# Mutating a minibinder against a DNA repair methyltransferase

The target was methylated-DNA--protein-cysteine methyltransferase from Ectothiorhodospiraceae, and the binder was a 70-residue miniprotein.

Target sequence: MTSPWRCTLETPIGRLVLSGDDRALNGVAWVEGADGHSESCRHPLAERACTRLSAWFADPRTPLDLPLAPSGTPYQQRVWSLLRTIPAGQSQTYGELAERLGSAPRAVGGACAANPLLLLIPCHRVVARQGLGGFSAGVGREGSLALKRWLLDHESSLRS

Starting binder sequence: QPPPPRFKLDWVLDFARRVAAGEPATDDEADDARALFRRYGQFFTEDERRFVARQLDVYERERRARRARQ

Predicted structure:
Amino acid sequence: MTSPWRCTLETPIGRLVLSGDDRALNGVAWVEGADGHSESCRHPLAERACTRLSAWFADPRTPLDLPLAPSGTPYQQRVWSLLRTIPAGQSQTYGELAERLGSAPRAVGGACAANPLLLLIPCHRVVARQGLGGFSAGVGREGSLALKRWLLDHESSLRS
Amino acid sequence: QPPPPRFKLDWVLDFARRVAAGEPATDDEADDARALFRRYGQFFTEDERRFVARQLDVYERERRARRARQ
């Protein structure tokens, strides 16, 4: 029997809602709106996730090697696993990933859009050949591309 | 009413500057900038609001022209 938990974390990009159980995180969402109540991070894994994410916002070199259990189709799981291999400060195109998966760019984009674990599954590191592409990974539609640009810029500070 | 995180305001201004300079931008980027401008317009100066509104109109006019040719 697992003990599900949910908590909020205030960050430079706004409020994140984290969720999981005794073994792994299953959700990280960027929340819009003032009415979201703050929930304390009483679960040990929640505390560890909040600490690690806060450290990452301070220094993008911080590893985000938390246990994850995203729900999704077998294809989505393959895409998400591949995304986790893209290092901070780097990016790949939808076409490049599609080629590596024996798939198509539109299908890769769909799996990125279905990502339940913002930041921890780094779909923000997947871009179009020209421009950012999309970014709708459970993130609110308002400001989602602004967020993607911010995340990429934050991670590229590694090269200065 | 608290101000938004700064990156949201910066995105709107950067988008407007790119349009004014004739730099590439996408429809999705424009939609994101328009939504943020609508929501957080009070946090810009009057000059900034006029500039952004003008560039959003410029972009939208170009978008409509592209679609009319299809």

The site centered on the target's helix bearing S144 to W150 and the loop leading into it, R141 to G143. Nearby lay W30 on a strand and the loop residues I13, E32 and L132. The binder approached with F7, K8 and W11 from its first helix, D32, A35, L36 and R39 from its second, and P5 from a loop. Both chains have a residue 32, so each mention specifies the chain.

All structures and effects on binding described here are computed estimates, not measurements. Each mutant was made from, and compared with, the best design so far, called the template.

## 1. D32E

The binder's D32, in the second helix, hydrogen-bonded to the target's backbone at G143, S144, L145 and A146, and packed against G143 and L145. D32E lengthened it by one methylene group.

The mutant was predicted to bind more tightly than the starting design and became the template. Glutamate kept the same contacts, while the binder's R18 came near the target's like-charged R149. The start of a helix exposes backbone NH groups that suit a carboxylate, and the longer side chain may have reached them with less strain.

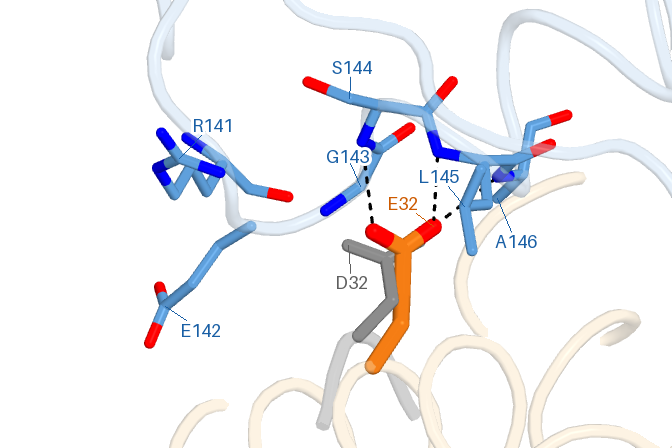
D32E beside the target's R141 to A146, with the old side chain gray, the new one orange and target residues blue, as in all the close-ups. Each close-up shows one of several predicted models, with close polar atoms joined by dashes; a bond that most other predictions lack is treated as absent in the text.

## 2. A30S

The binder's A30, also in the second helix, had no consistent contact with the target. A30S added a hydroxyl group.

With A30S in place, the target was predicted to be engaged about as well as by the template, which was retained. Serine found no lasting partner either, so this small change probably lay too far from the interface to matter.

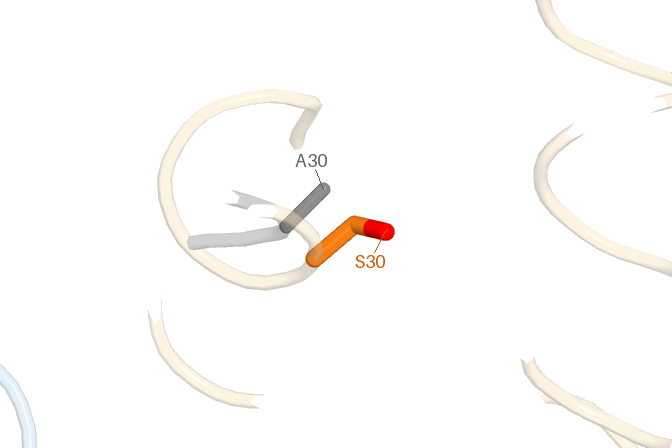
A30S, with no target residue close enough to be drawn.

## 3. E29Y

E29, in the binder's second helix, only grazed the target's G131, L132, L145 and R149. E29Y exchanged its carboxylate for a phenol ring.

The modeled complex suggested that E29Y loosened binding, and it was not kept. Tyrosine hydrogen-bonded to R149, and the binder's R18 no longer sat near that arginine. However, the binder's E32 lost its bond to the target's G143 backbone, and its A35 lost contact with the target's E142. The ring may have displaced the second helix, costing more than the new bond repaid.

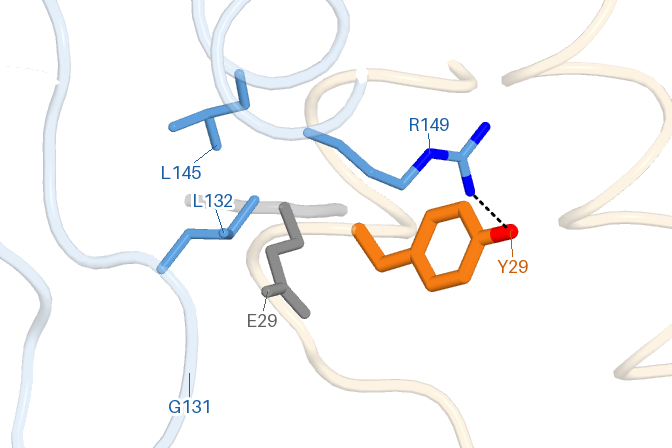
E29Y with the target's G131, L132, L145 and R149.

## 4. E32Y

The binder's E32 hydrogen-bonded to the target's backbone from G143 to A146. E32Y put a large, neutral aromatic side chain there.

Versus the template, E32Y was predicted to bind far worse and was discarded. No reliable binding arrangement emerged, so its contacts could not be assigned. A single hydroxyl on a bulky ring was presumably a poor substitute for a carboxylate at the helix end.

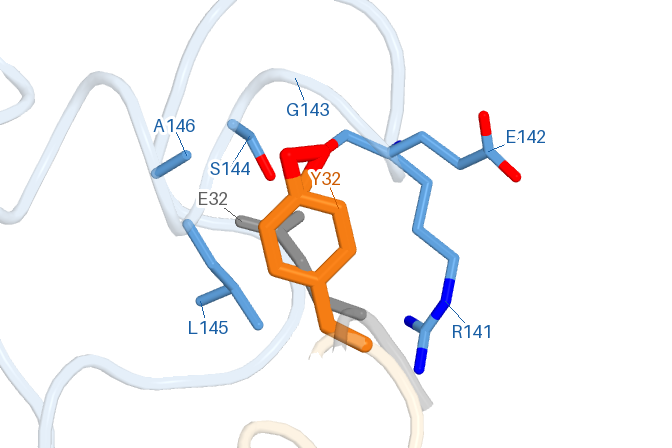
E32Y with the target's R141 to A146.

## 5. E32Q

E32Q turned the binder's carboxylate at the target's G143 to A146 backbone into an amide of nearly the same shape.

The change was predicted to hurt binding, and glutamate stayed. Glutamine still bonded to the backbone of S144 and L145 and packed against L145. It added bonds to the R141 backbone and the S144 side chain, but lost its hold on G143 and A146. An amide lacks the negative charge and replaces an acceptor oxygen with a donor group, which probably made it a less suitable partner for a row of NH groups.

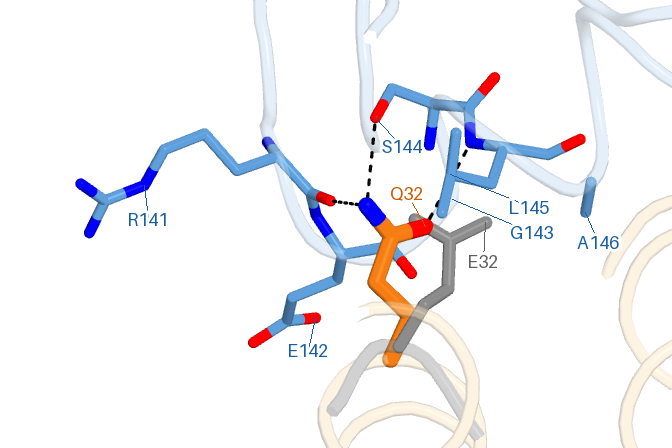
E32Q with the target's R141 to A146.

## 6. E32K

E32K reversed the charge of the binder residue that bonded to the target's backbone and packed against G143 and L145.

Relative to the template, E32K seemed in the prediction to disfavor complex formation strongly, and it was dropped. The binder's placement was uncertain. Lysine's ammonium group cannot accept hydrogen bonds, and it would be expected to be repelled by the partial positive charge at the start of a helix.

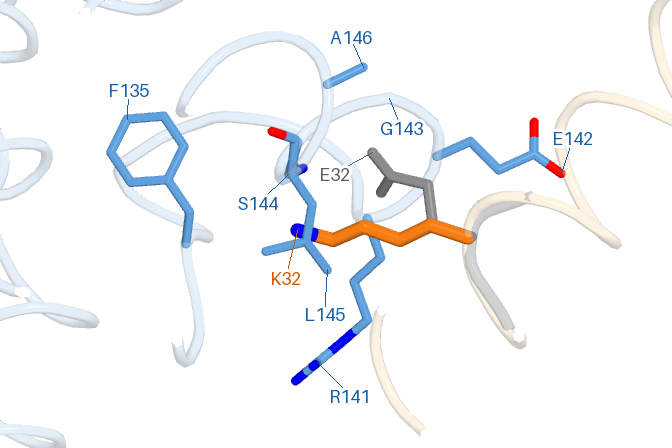
E32K laid onto the template's pose, with the target's F135 and R141 to A146.

## 7. L36A

L36, one helical turn beyond the binder's E32, rested against the target's E142 and G143. L36A cut it back to a methyl group.

The prediction was that this mutant likely bound more loosely than the template, so leucine remained. Alanine made no lasting contact with the target, and the binder's K8 also stopped packing against the target's W30. Glycine leaves its backbone exposed, and leucine's bulk had probably served to cover that surface at G143.

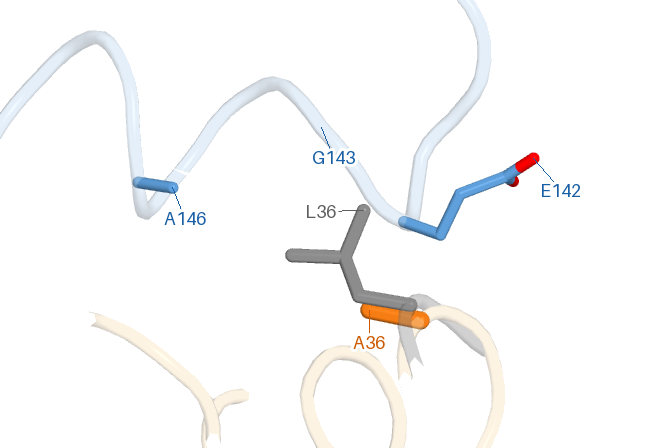
L36A with the target's E142, G143 and A146.

## 8. L36Q

L36Q replaced the binder's leucine over the target's E142 and G143 with a polar side chain of similar size.

With L36Q in place, the target was predicted to be engaged far worse than by the template, and the mutation was rejected. Glutamine only brushed the two loop residues. Taken with L36A, this suggested a need for nonpolar bulk. An amide is costly to remove from water without a bonding partner, which may explain the larger penalty.

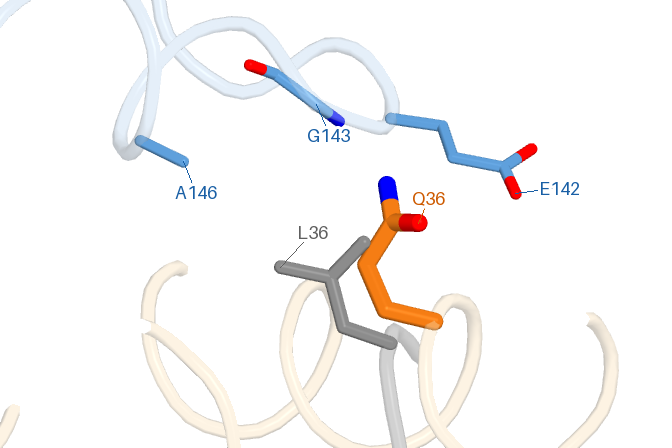
L36Q with the target's E142, G143 and A146.

## 9. E32G

E32G removed the binder side chain that reached the target's G143 to A146 backbone.

The modeled complex suggested that E32G greatly loosened binding, and the template stood. No dependable pose was found. Glycine could supply none of glutamate's side-chain bonds or packing, and its flexibility may also have weakened the binder's second helix.

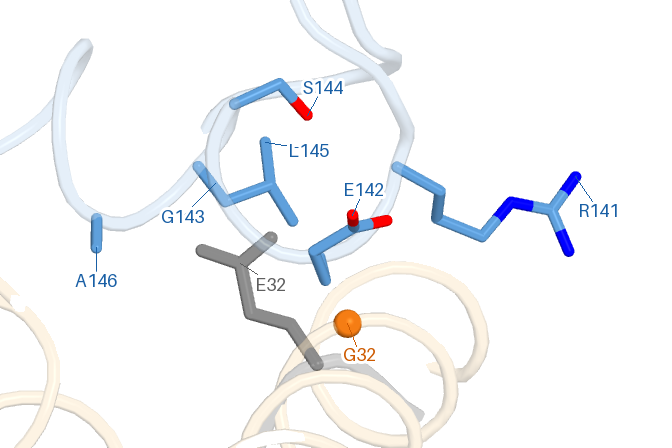
E32G with the target's R141 to A146.

## 10. E32H

E32H offered an imidazole ring to the target's G143 to A146 backbone in place of the binder's carboxylate.

Versus the template, this mutant was predicted to bind much worse and was set aside. Its position on the target remained unresolved. Histidine can accept a hydrogen bond, but its rigid, usually neutral ring probably could not engage several NH groups together.

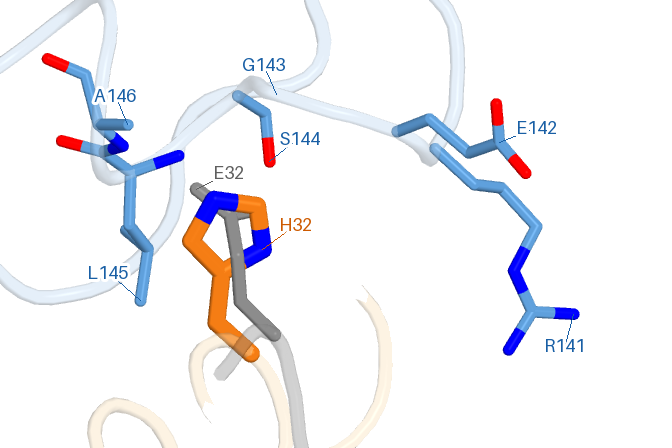
E32H with the target's R141 to A146.

## 11. E32A

E32A left only a methyl group where the binder's glutamate had bonded to the target's backbone and touched G143 and L145.

The change was predicted to hurt binding severely and was not adopted. Again there was no trustworthy pose. Alanine favors helices and is too small to crowd the site, so the result pointed to loss of the glutamate's own interactions, a cost probably shared by the glycine mutant.

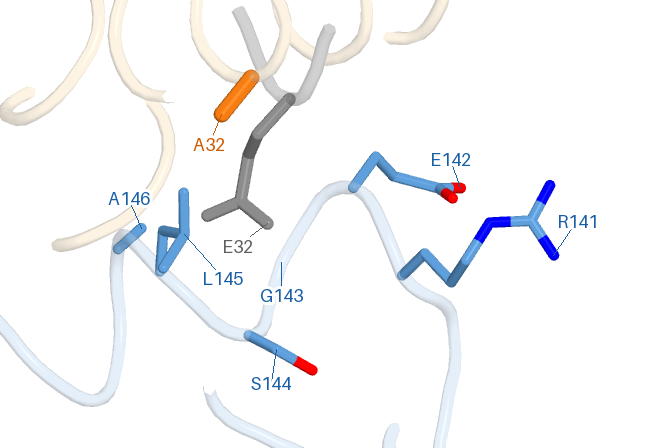
E32A with the target's R141 to A146.

## 12. T26D

T26, in the loop before the binder's second helix, lightly touched the target's Q130 and G131. T26D introduced a negative charge there.

Relative to the template, T26D appeared in the model to disfavor complex formation, so threonine was kept. Aspartate had no consistent contact with the target. The original contact was so faint that its loss did not clearly explain the result.

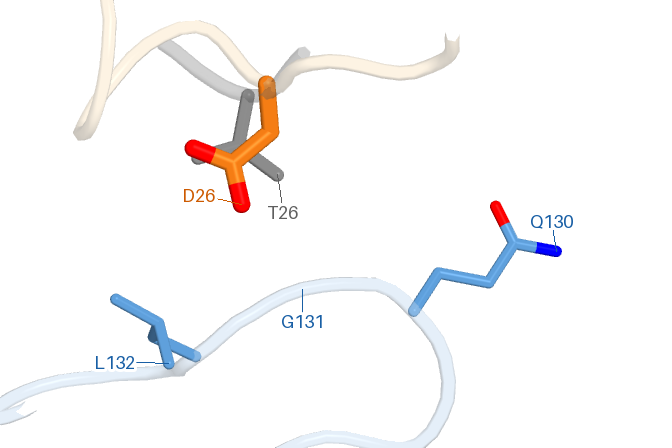
T26D with the target's Q130, G131 and L132.

## 13. K8L

K8, in the binder's first helix, packed against the target's W30 and formed a salt bridge with the target's E32. K8L substituted a branched, nonpolar side chain.

The mutant was predicted to bind far more tightly and became the template, now carrying D32E + K8L. Leucine gave up the salt bridge, kept the contact with W30 and also packed against the target's G143. Exposed salt bridges often contribute little because water competes for both charges. Filling the space between the indole ring and the glycine with hydrocarbon was probably worth more.

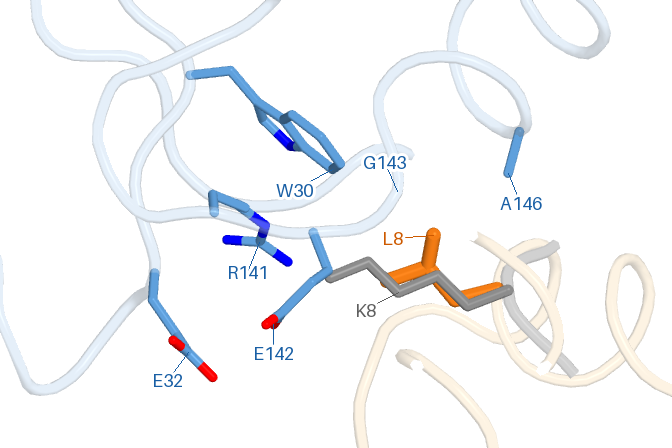
K8L with the target's W30, E32, R141 to G143 and A146.

## 14. P5R

P5, in the binder's N-terminal loop, lay against the target's I13. P5R replaced its rigid ring with a long, positively charged side chain.

With P5R in place, the target was predicted to be engaged much less well than by the template, and proline stayed. Arginine formed a salt bridge with the target's E10, bonded to the T11 backbone and packed against I13 and G14. The binder's L8 gained contact with the target's E32, but its F7 lost contact with the target's W30. The new polar contacts may have come at the expense of aromatic packing and loop rigidity.

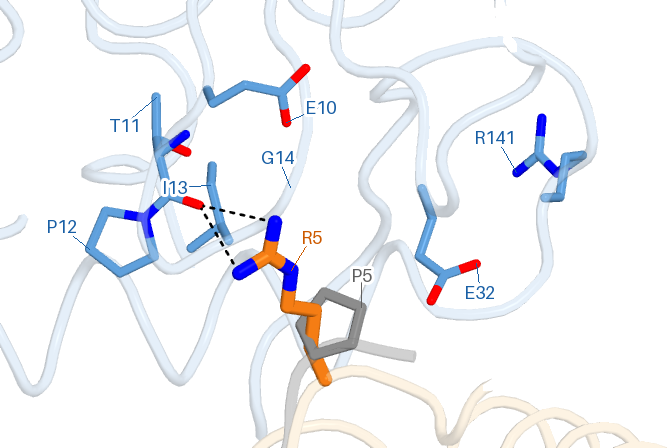
P5R with the target's E10 to G14, E32 and R141.

## 15. D10Q

D10, in the binder's first helix, made only marginal contact with the target's R149. D10Q exchanged it for a longer, neutral residue.

The modeled complex suggested that D10Q weakened binding, and it was not carried forward. Glutamine had no regular partner on the target. A longer-range attraction to R149 may have been lost, although the contacts alone did not establish a cause.

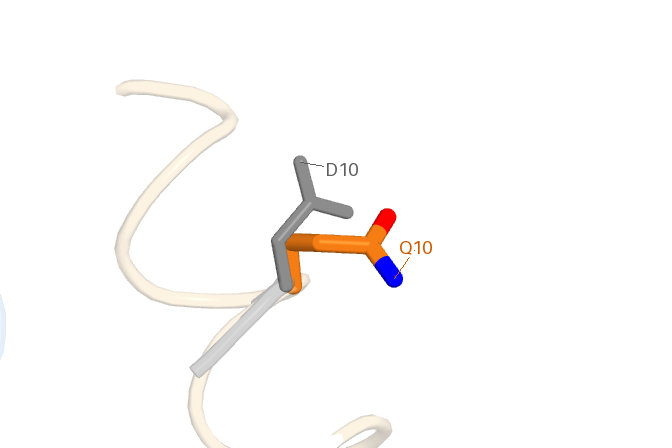
D10Q, with no target residue close enough to be drawn.

## 16. F7S

F7, in the binder's first helix, nestled among the target's I13, W30, A146, L147 and W150. F7S replaced its ring with a small polar group.

Versus the template, F7S was predicted to bind far worse and was discarded. The binder could not be placed with confidence. Serine presumably left this hydrophobic pocket unfilled, removing a principal anchor.

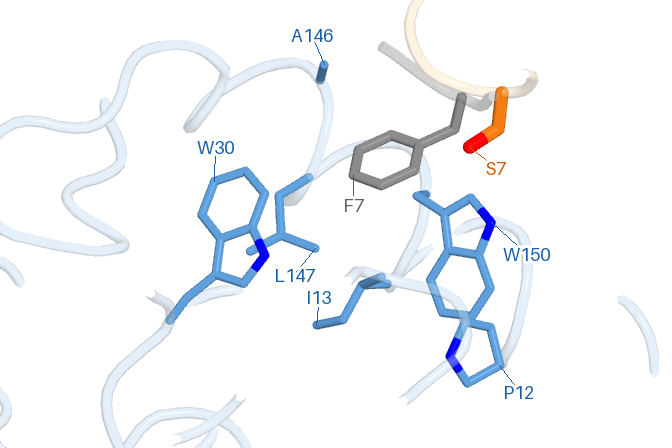
F7S laid onto the template's pose, with the target's P12, I13, W30, A146, L147 and W150.

## 17. R39H

R39, in the binder's second helix, formed salt bridges with the target's E32 and E142. R39H introduced a shorter, mostly uncharged side chain.

The change was predicted to be roughly neutral for binding, and the template was retained. Histidine lost the salt bridges but hydrogen-bonded to the target's E32. As with K8L, this suggested that ion pairs with these glutamates contributed little that other contacts could not replace.

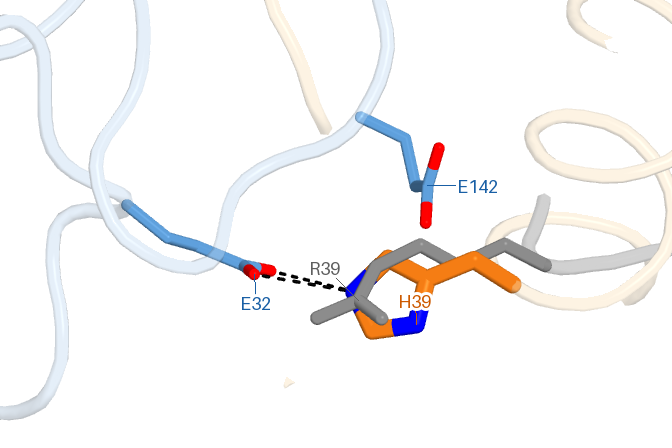
R39H with the target's E32 and E142.

## The resulting design

The best design was D32E + K8L. It had a confidently modeled interface and was predicted to bind far better than the starting design.

Final binder sequence: QPPPPRFLLDWVLDFARRVAAGEPATDDEADEARALFRRYGQFFTEDERRFVARQLDVYERERRARRARQ

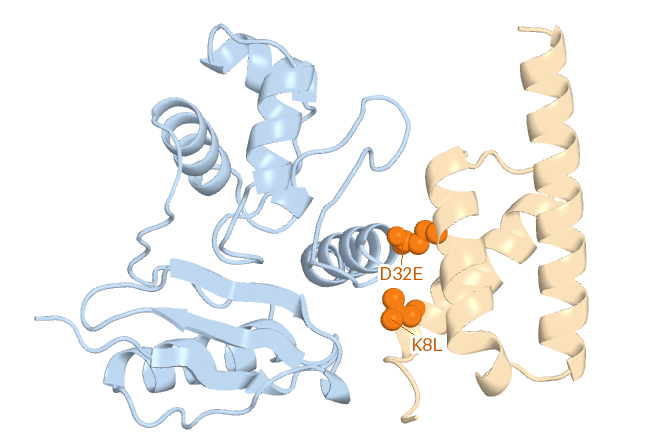
The whole final complex, with the target pale blue, the binder pale orange and the side chains at the D32E and K8L mutations as orange spheres.

## What this target wants from a binder

The predictions favored a carboxylate at binder position 32, facing the target's backbone from G143 to A146. Glutamate outdid aspartate, glutamine was a poorer substitute, and tyrosine, lysine, glycine, histidine and alanine were far poorer.

They also favored nonpolar packing around that anchor: phenylalanine at binder position 7 in the pocket formed by the target's I13, W30, A146, L147 and W150, leucine at 8 against W30 and G143, and leucine at 36 over E142 and G143. The binder's W11 packed against the target's L132, L145, A146 and R149, and its D14 paired with R149, but neither was tested by mutation.

At the edges, the models tolerated serine at binder position 30 and histidine at 39, while preferring the original P5, D10, T26 and E29 to the replacements tried. They argued against removing the negative charge at binder position 32, placing small or polar residues at 7 or 36, and adding peripheral hydrogen bonds or salt bridges at the expense of the central contacts.